Scientist: A glutamine on a helix of the target, a MoaD/ThiS family protein from Eubacteriales, sits where this nanobody's CDR1 and CDR2 loops meet. Each chain is numbered sequentially, without an antibody scheme.

Target: MEITVELKGYLARYAPPGARDGRFGLVIKSGTTVKDVLKQISLAEQYTGLLLINGQKGKKADRLQQGDVVTIFPLVAGG

Starting nanobody: QVQLQESGGGTVQPGGSLKLSCSAAPEIISSIHSMGWFRQAPGQEREFVAGIILEGDIAYYADSVKGRFTISRDNAMNAVYLQMNSVKAEDTAVYYCAATLKSGNTLGLNGYNYWGQGTQVTVSS

Colleague: That is Gln40. Nearby, CDR2 also pairs with a target strand, while the framework rests against target Pro17. Every structure and change in binding here is predicted rather than measured. Each candidate is compared with the template, the best design so far.

Scientist: Is binding predicted to survive asparagine in place of Ile53 and aspartate in place of Gly108?

Colleague: No, predicted binding is severely impaired, and no reliable pose emerges. Ile53 in CDR2 lies against target Gln40, while Gly108 in CDR3 grazes target Ala15 and Pro17. Either lost hydrophobic packing or added charge could be responsible.

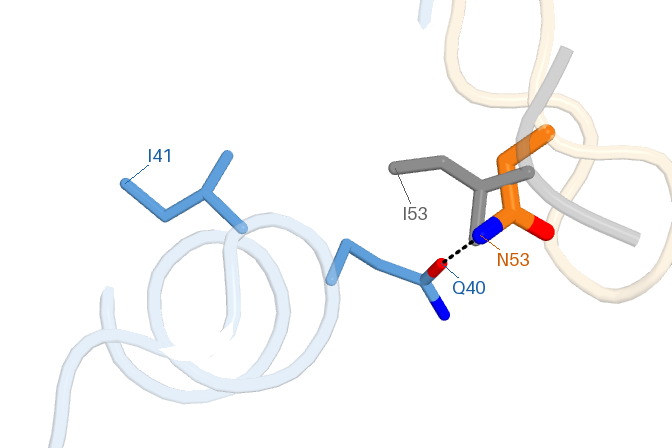
Asparagine in place of Ile53 near target Gln40 and Ile41, with the old side chain gray, the new one orange and target residues blue. Dashes in these pictures mark polar contacts in a single prediction; the text counts only contacts that most of the models share.

Scientist: What is the impact of isoleucine in place of Leu107?

Colleague: Predicted binding strength increases, making this the template. The pose shifts, and this CDR3 side chain leaves target Pro16 and Ile41 for Tyr14. Binder Leu109 gains a backbone hydrogen bond with Tyr14, and binder Phe48 and Ala59 add packing. These gains apparently outweigh lost salt bridges to target Lys29 and Lys39.

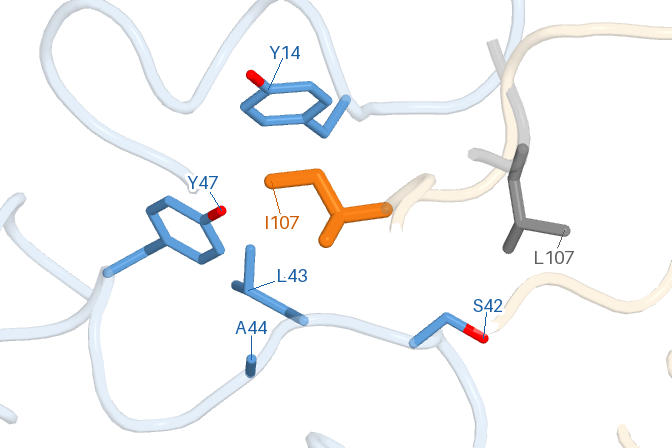
Isoleucine in place of Leu107 near target Tyr14, Ser42 and Tyr47, with the old binder overlaid on the new pose.

Scientist: Will isoleucine in place of Leu109 let the modelled binder engage more strongly?

Colleague: No, about as strongly in the prediction, so the template stays. Leu109 has that backbone bond and touches target Pro16, Phe24 and Ile41. Isoleucine meets Pro17 instead, in a shifted pose. New hydrogen bonds from CDR3 to target Arg13 and Gln40 may compensate.

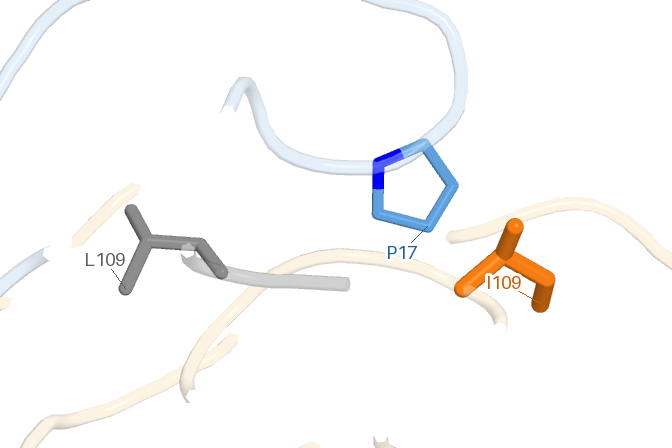
Isoleucine in place of Leu109 beside target Pro17, with the old binder overlaid on the new pose.

Scientist: Take valine in place of Ile58 and glycine in place of Asn113. Which is predicted to bind more tightly, candidate or template?

Colleague: The candidate, so both edits carry forward. Valine, though smaller, keeps CDR2's packing against target Leu26, Ile28 and Gln40, while position 113 in CDR3 makes no lasting contact either way. Binder His33 gains contact with target Ser42, binder Ile53 reaches target Ile41, and binder Thr106 replaces Ile107 against target Tyr14. Either edit could drive this adjustment.

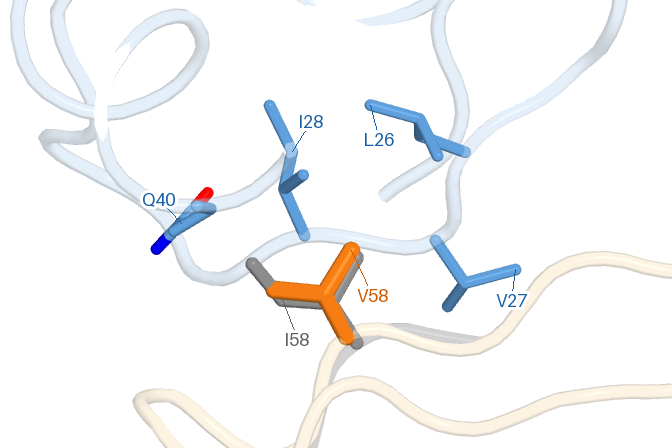
Valine in place of Ile58 among target Leu26, Val27, Ile28 and Gln40.

Scientist: Say whether threonine in place of His33, valine in place of Ile53 and glutamine in place of Glu55 raise predicted binding.

Colleague: They don't; it falls steeply, with no dependable pose. In the template, His33 in CDR1 hydrogen-bonds to target Gln40's backbone, Ile53 packs alongside, and Glu55 again forms a salt bridge with target Lys39. Shorter side chains and a lost charge may together loosen the hold on this helix.

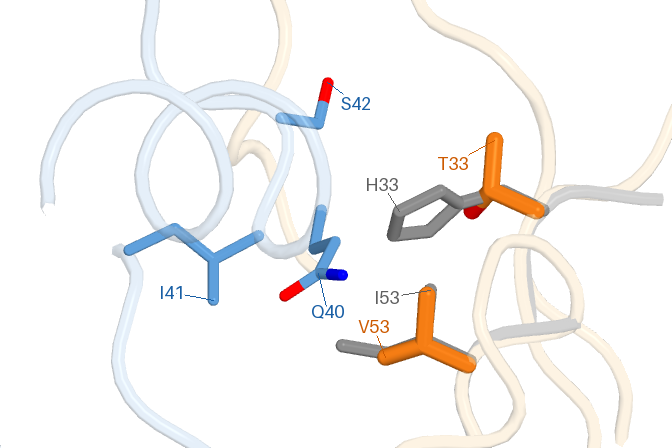
Threonine in place of His33 and valine in place of Ile53, overlaid on the earlier pose near target Gln40, Ile41 and Ser42.

Scientist: Do isoleucine in place of Val58, proline in place of Thr106 and leucine in place of Ile107 leave modelled binding intact?

Colleague: No, they are predicted to impair it greatly. Position 58 keeps its partners, but CDR3 rearranges. Thr106 touches target Tyr14, Leu43 and Tyr47 and hydrogen-bonds to Ala44; proline, which cannot donate a hydrogen bond, just rests on Ser42. Residue 107 trades its hydrogen bonds with target Ser42 for packing against Pro16 and Ile41. The lost bonds plausibly contribute.

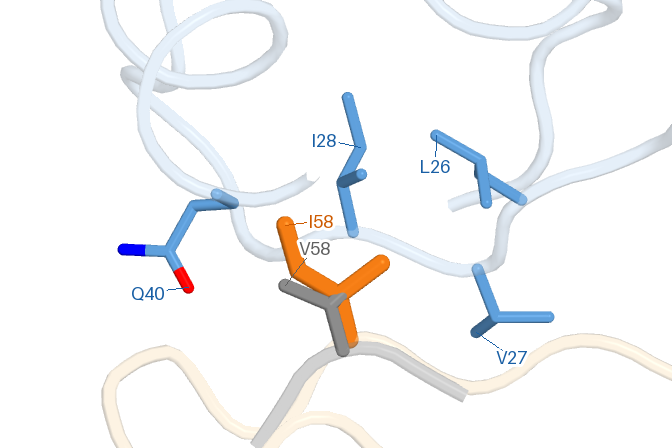
Isoleucine in place of Val58 among target Leu26, Val27, Ile28 and Gln40.

Scientist: What is the effect of tyrosine in place of Asp57, glutamate in place of Gly108 and leucine in place of Tyr112?

Colleague: Computed binding strength decreases sharply, and the binder's placement becomes uncertain. Asp57 and Tyr112 only brush target Val27 and Pro17, respectively, whereas Gly108 bonds backbone to backbone with target Ile41 and Ser42. Glutamate might obstruct that close approach, though its effect isn't isolated.

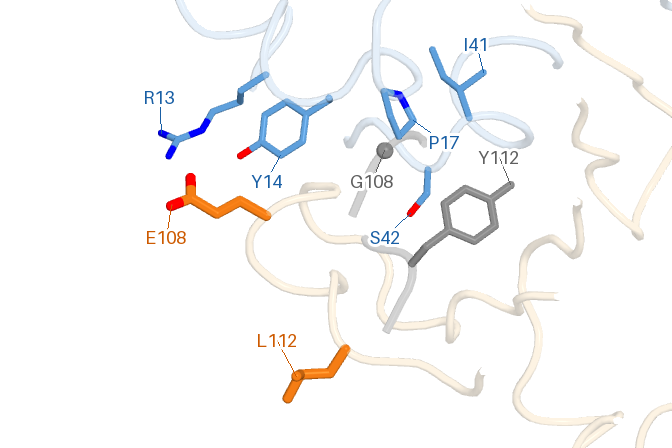
Glutamate in place of Gly108 and leucine in place of Tyr112, overlaid on the earlier pose near target Tyr14, Pro17, Ile41 and Ser42.

Scientist: Will glycine in place of Leu109, threonine in place of Asn110 and histidine in place of Tyr112 strengthen predicted engagement?

Colleague: No, it is expected to be much weaker. The pose moves, and none of these CDR3 residues holds a steady contact. Leu109's hydrophobic packing and bond to target Tyr14 disappear, as does Asn110's hydrogen bond to target Arg13. This stretch seems to lose its anchorage.

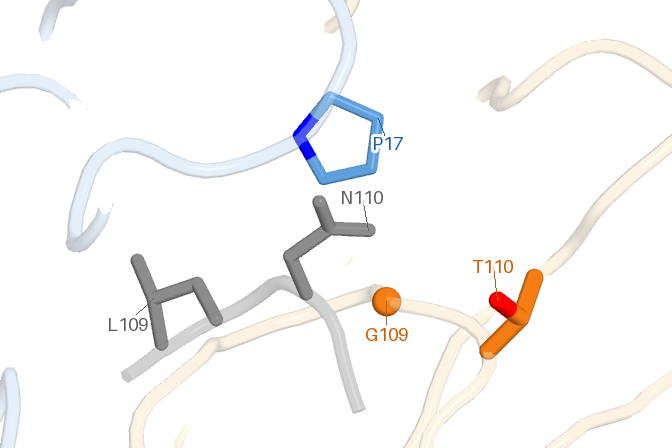
Glycine in place of Leu109 and threonine in place of Asn110 near target Pro17, with the old binder overlaid on the new pose.

Scientist: Compare threonine in place of Asp57 with the template. Which has the tighter predicted binding?

Colleague: The template, by a wide margin. Both residues merely skim target Val27, so the local contacts don't explain it. Elsewhere, binder His33 and Ile107 lose packing against target Ser42, and binder Ala59 against target Val27, suggesting an indirect effect.

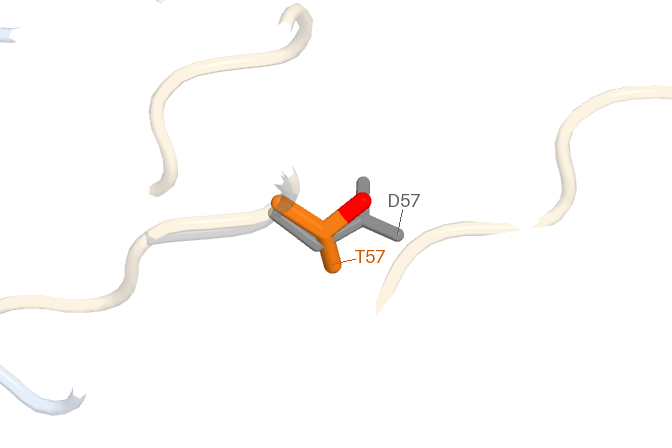
Threonine in place of Asp57, with no target residue close enough to draw.

Scientist: Do isoleucine in place of Tyr60 and valine in place of Gly108 raise computed binding?

Colleague: They don't; it drops heavily, leaving no trustworthy pose. Tyr60 in CDR2 covers target Pro16 and Leu26, a nonpolar surface suited to a broad ring. Isoleucine may cover it poorly, or valine may crowd the backbone bonds at 108.

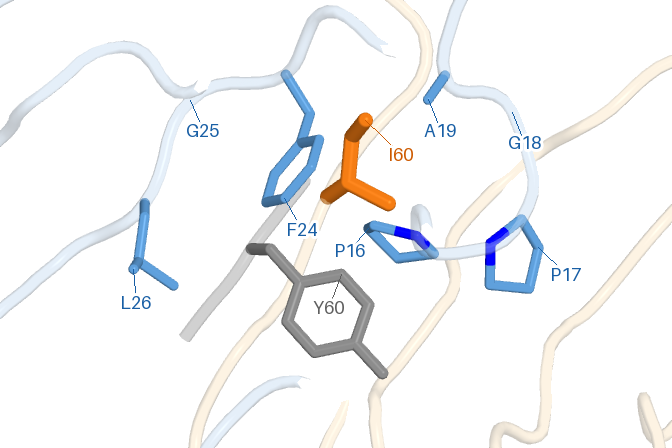
Isoleucine in place of Tyr60 near target Pro16, Pro17, Phe24 and Leu26.

Scientist: Does tryptophan in place of Tyr112 leave predicted binding intact?

Colleague: No, it impairs it. The larger ring still only grazes target Pro17. Binder Ile107 and Leu109 gain contacts with target Pro16 and Pro17, but His33, Ile53 and Thr106 lose theirs with target Ser42, Ile41 and Tyr14. The bulk may unsettle the binder's loops without adding a useful contact itself.

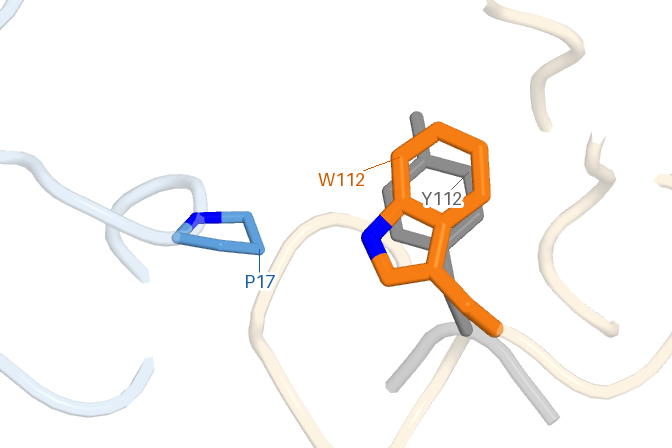
Tryptophan in place of Tyr112 beside target Pro17.

Scientist: What does leucine in place of Gly108 do?

Colleague: Predicted binding strength decreases. Leucine reaches target Tyr14, but glycine's backbone bonds to target Ile41 and Ser42 vanish, and binder Thr106 loses its own packing against Tyr14. This suggests that a close backbone approach matters more here than extra hydrophobic surface.

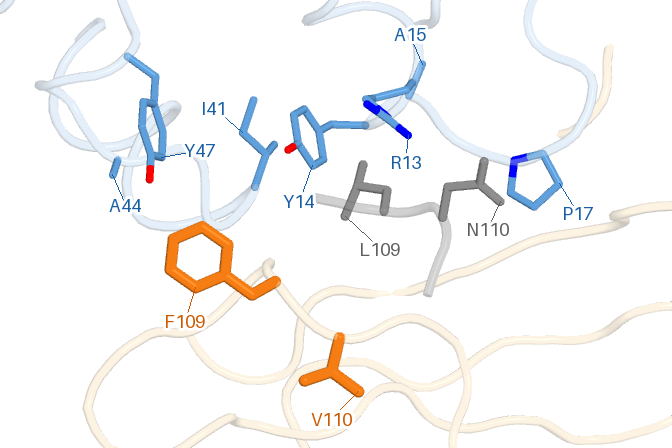
Leucine in place of Gly108 near target Arg13, Tyr14, Ile41 and Ser42.

Scientist: Will aspartate in place of Ile53, phenylalanine in place of Leu109 and valine in place of Asn110 strengthen modelled engagement?

Colleague: No, it is predicted to be far weaker, with no convincing pose. Aspartate brings charge to a packing site on target Gln40 and Ile41, phenylalanine may overfill leucine's space, and valine lacks Asn110's amide for bonding to target Arg13. Any of these could contribute.

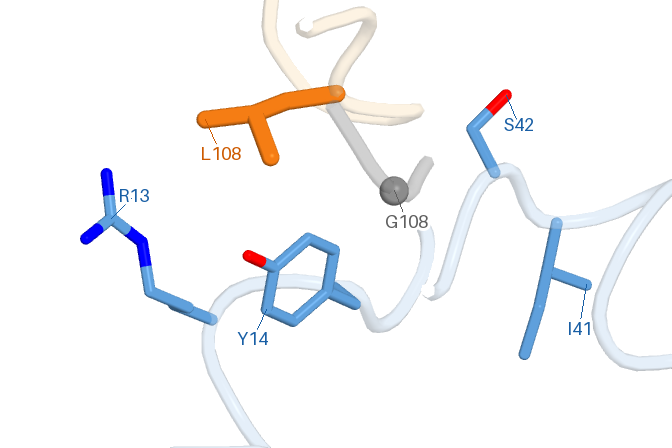
Phenylalanine in place of Leu109 and valine in place of Asn110, overlaid on the earlier pose near target Arg13, Tyr14, Pro17 and Ile41.

Scientist: Which is predicted to bind more tightly, the template or a candidate with glutamate in place of Ile53?

Colleague: The template, by far; the candidate finds no reliable placement. Isoleucine lies against target Gln40 and Ile41, where a carboxylate would probably shed water without gaining a charged partner. This lone edit supports a need for nonpolar packing at 53.

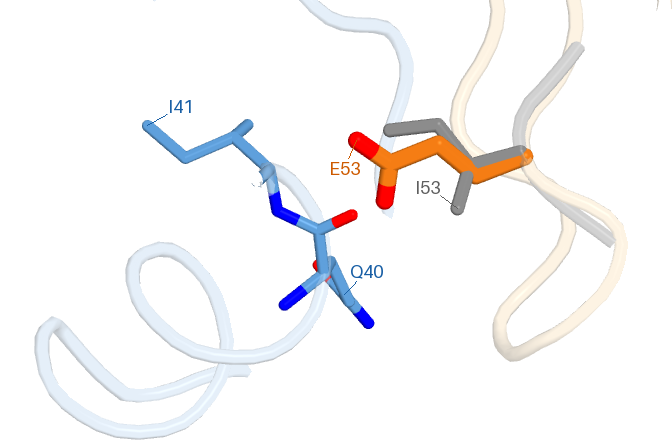
Glutamate in place of Ile53, overlaid on the earlier pose beside target Gln40 and Ile41.

Scientist: Say whether glutamine in place of Gly56 and valine in place of Ala59 raise predicted binding.

Colleague: They don't; they lower it drastically, and the pose is unresolved. In CDR2, Gly56 lightly touches target Lys29 and Gln40, while Ala59 pairs its backbone with target Val27. Larger residues could distort the turn or hinder that pairing.

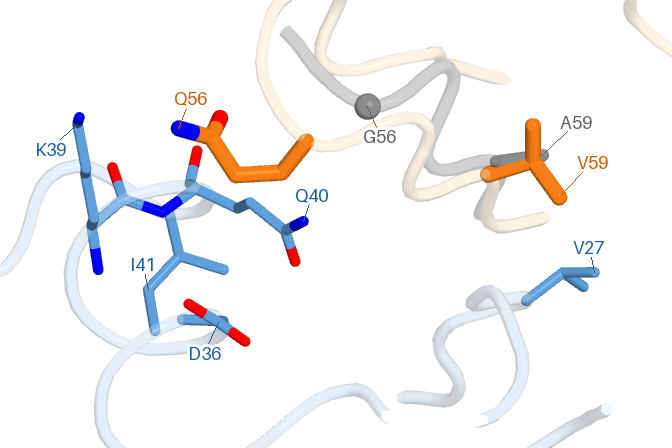
Glutamine in place of Gly56 and valine in place of Ala59, overlaid on the earlier pose near target Val27, Lys39 and Gln40.

Scientist: Do arginine in place of His33, isoleucine in place of Thr100 and glycine in place of Thr106 leave modelled binding intact?

Colleague: Yes, and they are predicted to improve it, so this becomes the template. Arg33 keeps the packing against target Ser42 but loses the bond to Gln40, and position 100 has no steady contact either way. Gly106 gives up threonine's contacts and bonds to the backbone of target Ile41 and Ser42, previously Gly108's role. Binder Gly104 also bonds to Ser42, while Asn105 and Ile107 engage target Tyr14. Glycine's flexibility may allow this rearrangement, but no edit can take sole credit.

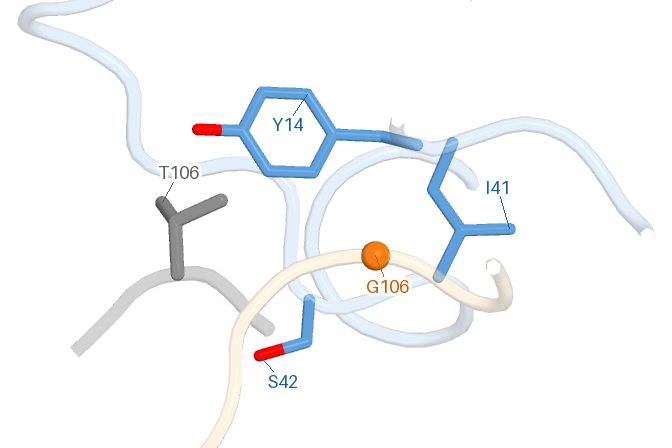
Glycine in place of Thr106 near target Tyr14, Ile41 and Ser42, with the old binder overlaid on the new pose.

Scientist: What is the impact of serine in place of Gly56 and isoleucine in place of Asn105?

Colleague: Expected binding strength decreases greatly, and no credible pose remains. Gly56 skirts target Lys29 and Gln40, and Asn105 leans on target Tyr14. Glycine and asparagine both tolerate unusual backbone angles, so either replacement might strain its loop.

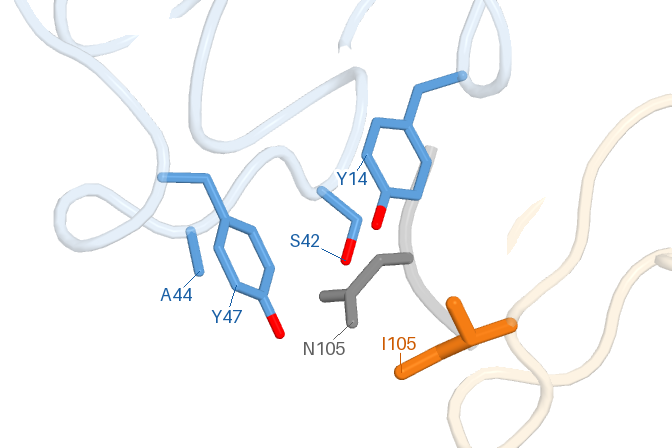
Isoleucine in place of Asn105, overlaid on the earlier pose near target Tyr14, Ser42, Ala44 and Tyr47.

Scientist: Which design is best overall?

Colleague: The current template, whose edits give it Arg33, Val58, Ile100, Gly106, Ile107 and Gly113. Its predicted binding is far better than the starting design's, and its interface is modelled with confidence.

Final nanobody: QVQLQESGGGTVQPGGSLKLSCSAAPEIISSIRSMGWFRQAPGQEREFVAGIILEGDVAYYADSVKGRFTISRDNAMNAVYLQMNSVKAEDTAVYYCAAILKSGNGIGLNGYGYWGQGTQVTVSS

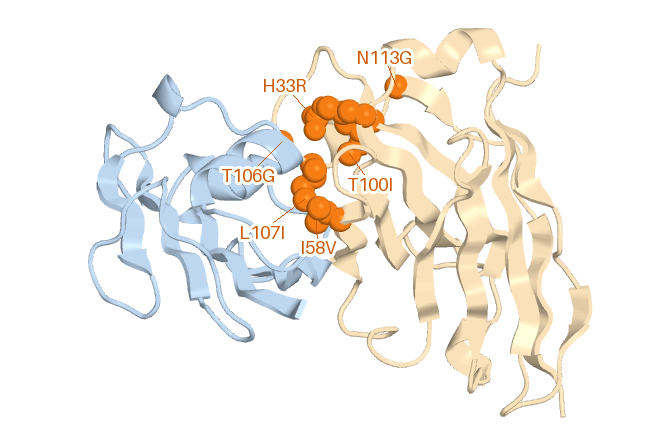
The final complex, with the target pale blue, the binder pale orange and side chains that differ from the start as orange spheres.

Scientist: What does this target want from a binder?

Colleague: The predictions favor close backbone pairing supported by nonpolar packing. In CDR2, that means aliphatic Ile53 and Val58 around target Gln40, small Ala59 paired with target Val27, and aromatic Tyr60 over target Pro16 and Leu26. Framework Phe38 and Phe48 cover target Pro17, while binder Glu55 and Lys66 complement the charges of target Lys39 and Glu2.

In CDR3, they favor a glycine against the backbone of target Ile41 and Ser42, followed by an aliphatic residue that bonds to Tyr14's backbone and nestles among Pro16, Phe24 and Ile41. Binder Gly106 and Ile107 fill those roles in the final design.

They disfavor negative charge at 53, bulk at 108, threonine at 57 and tryptophan at 112. Replacing Gly56 also looks risky, although that evidence comes only from combined edits.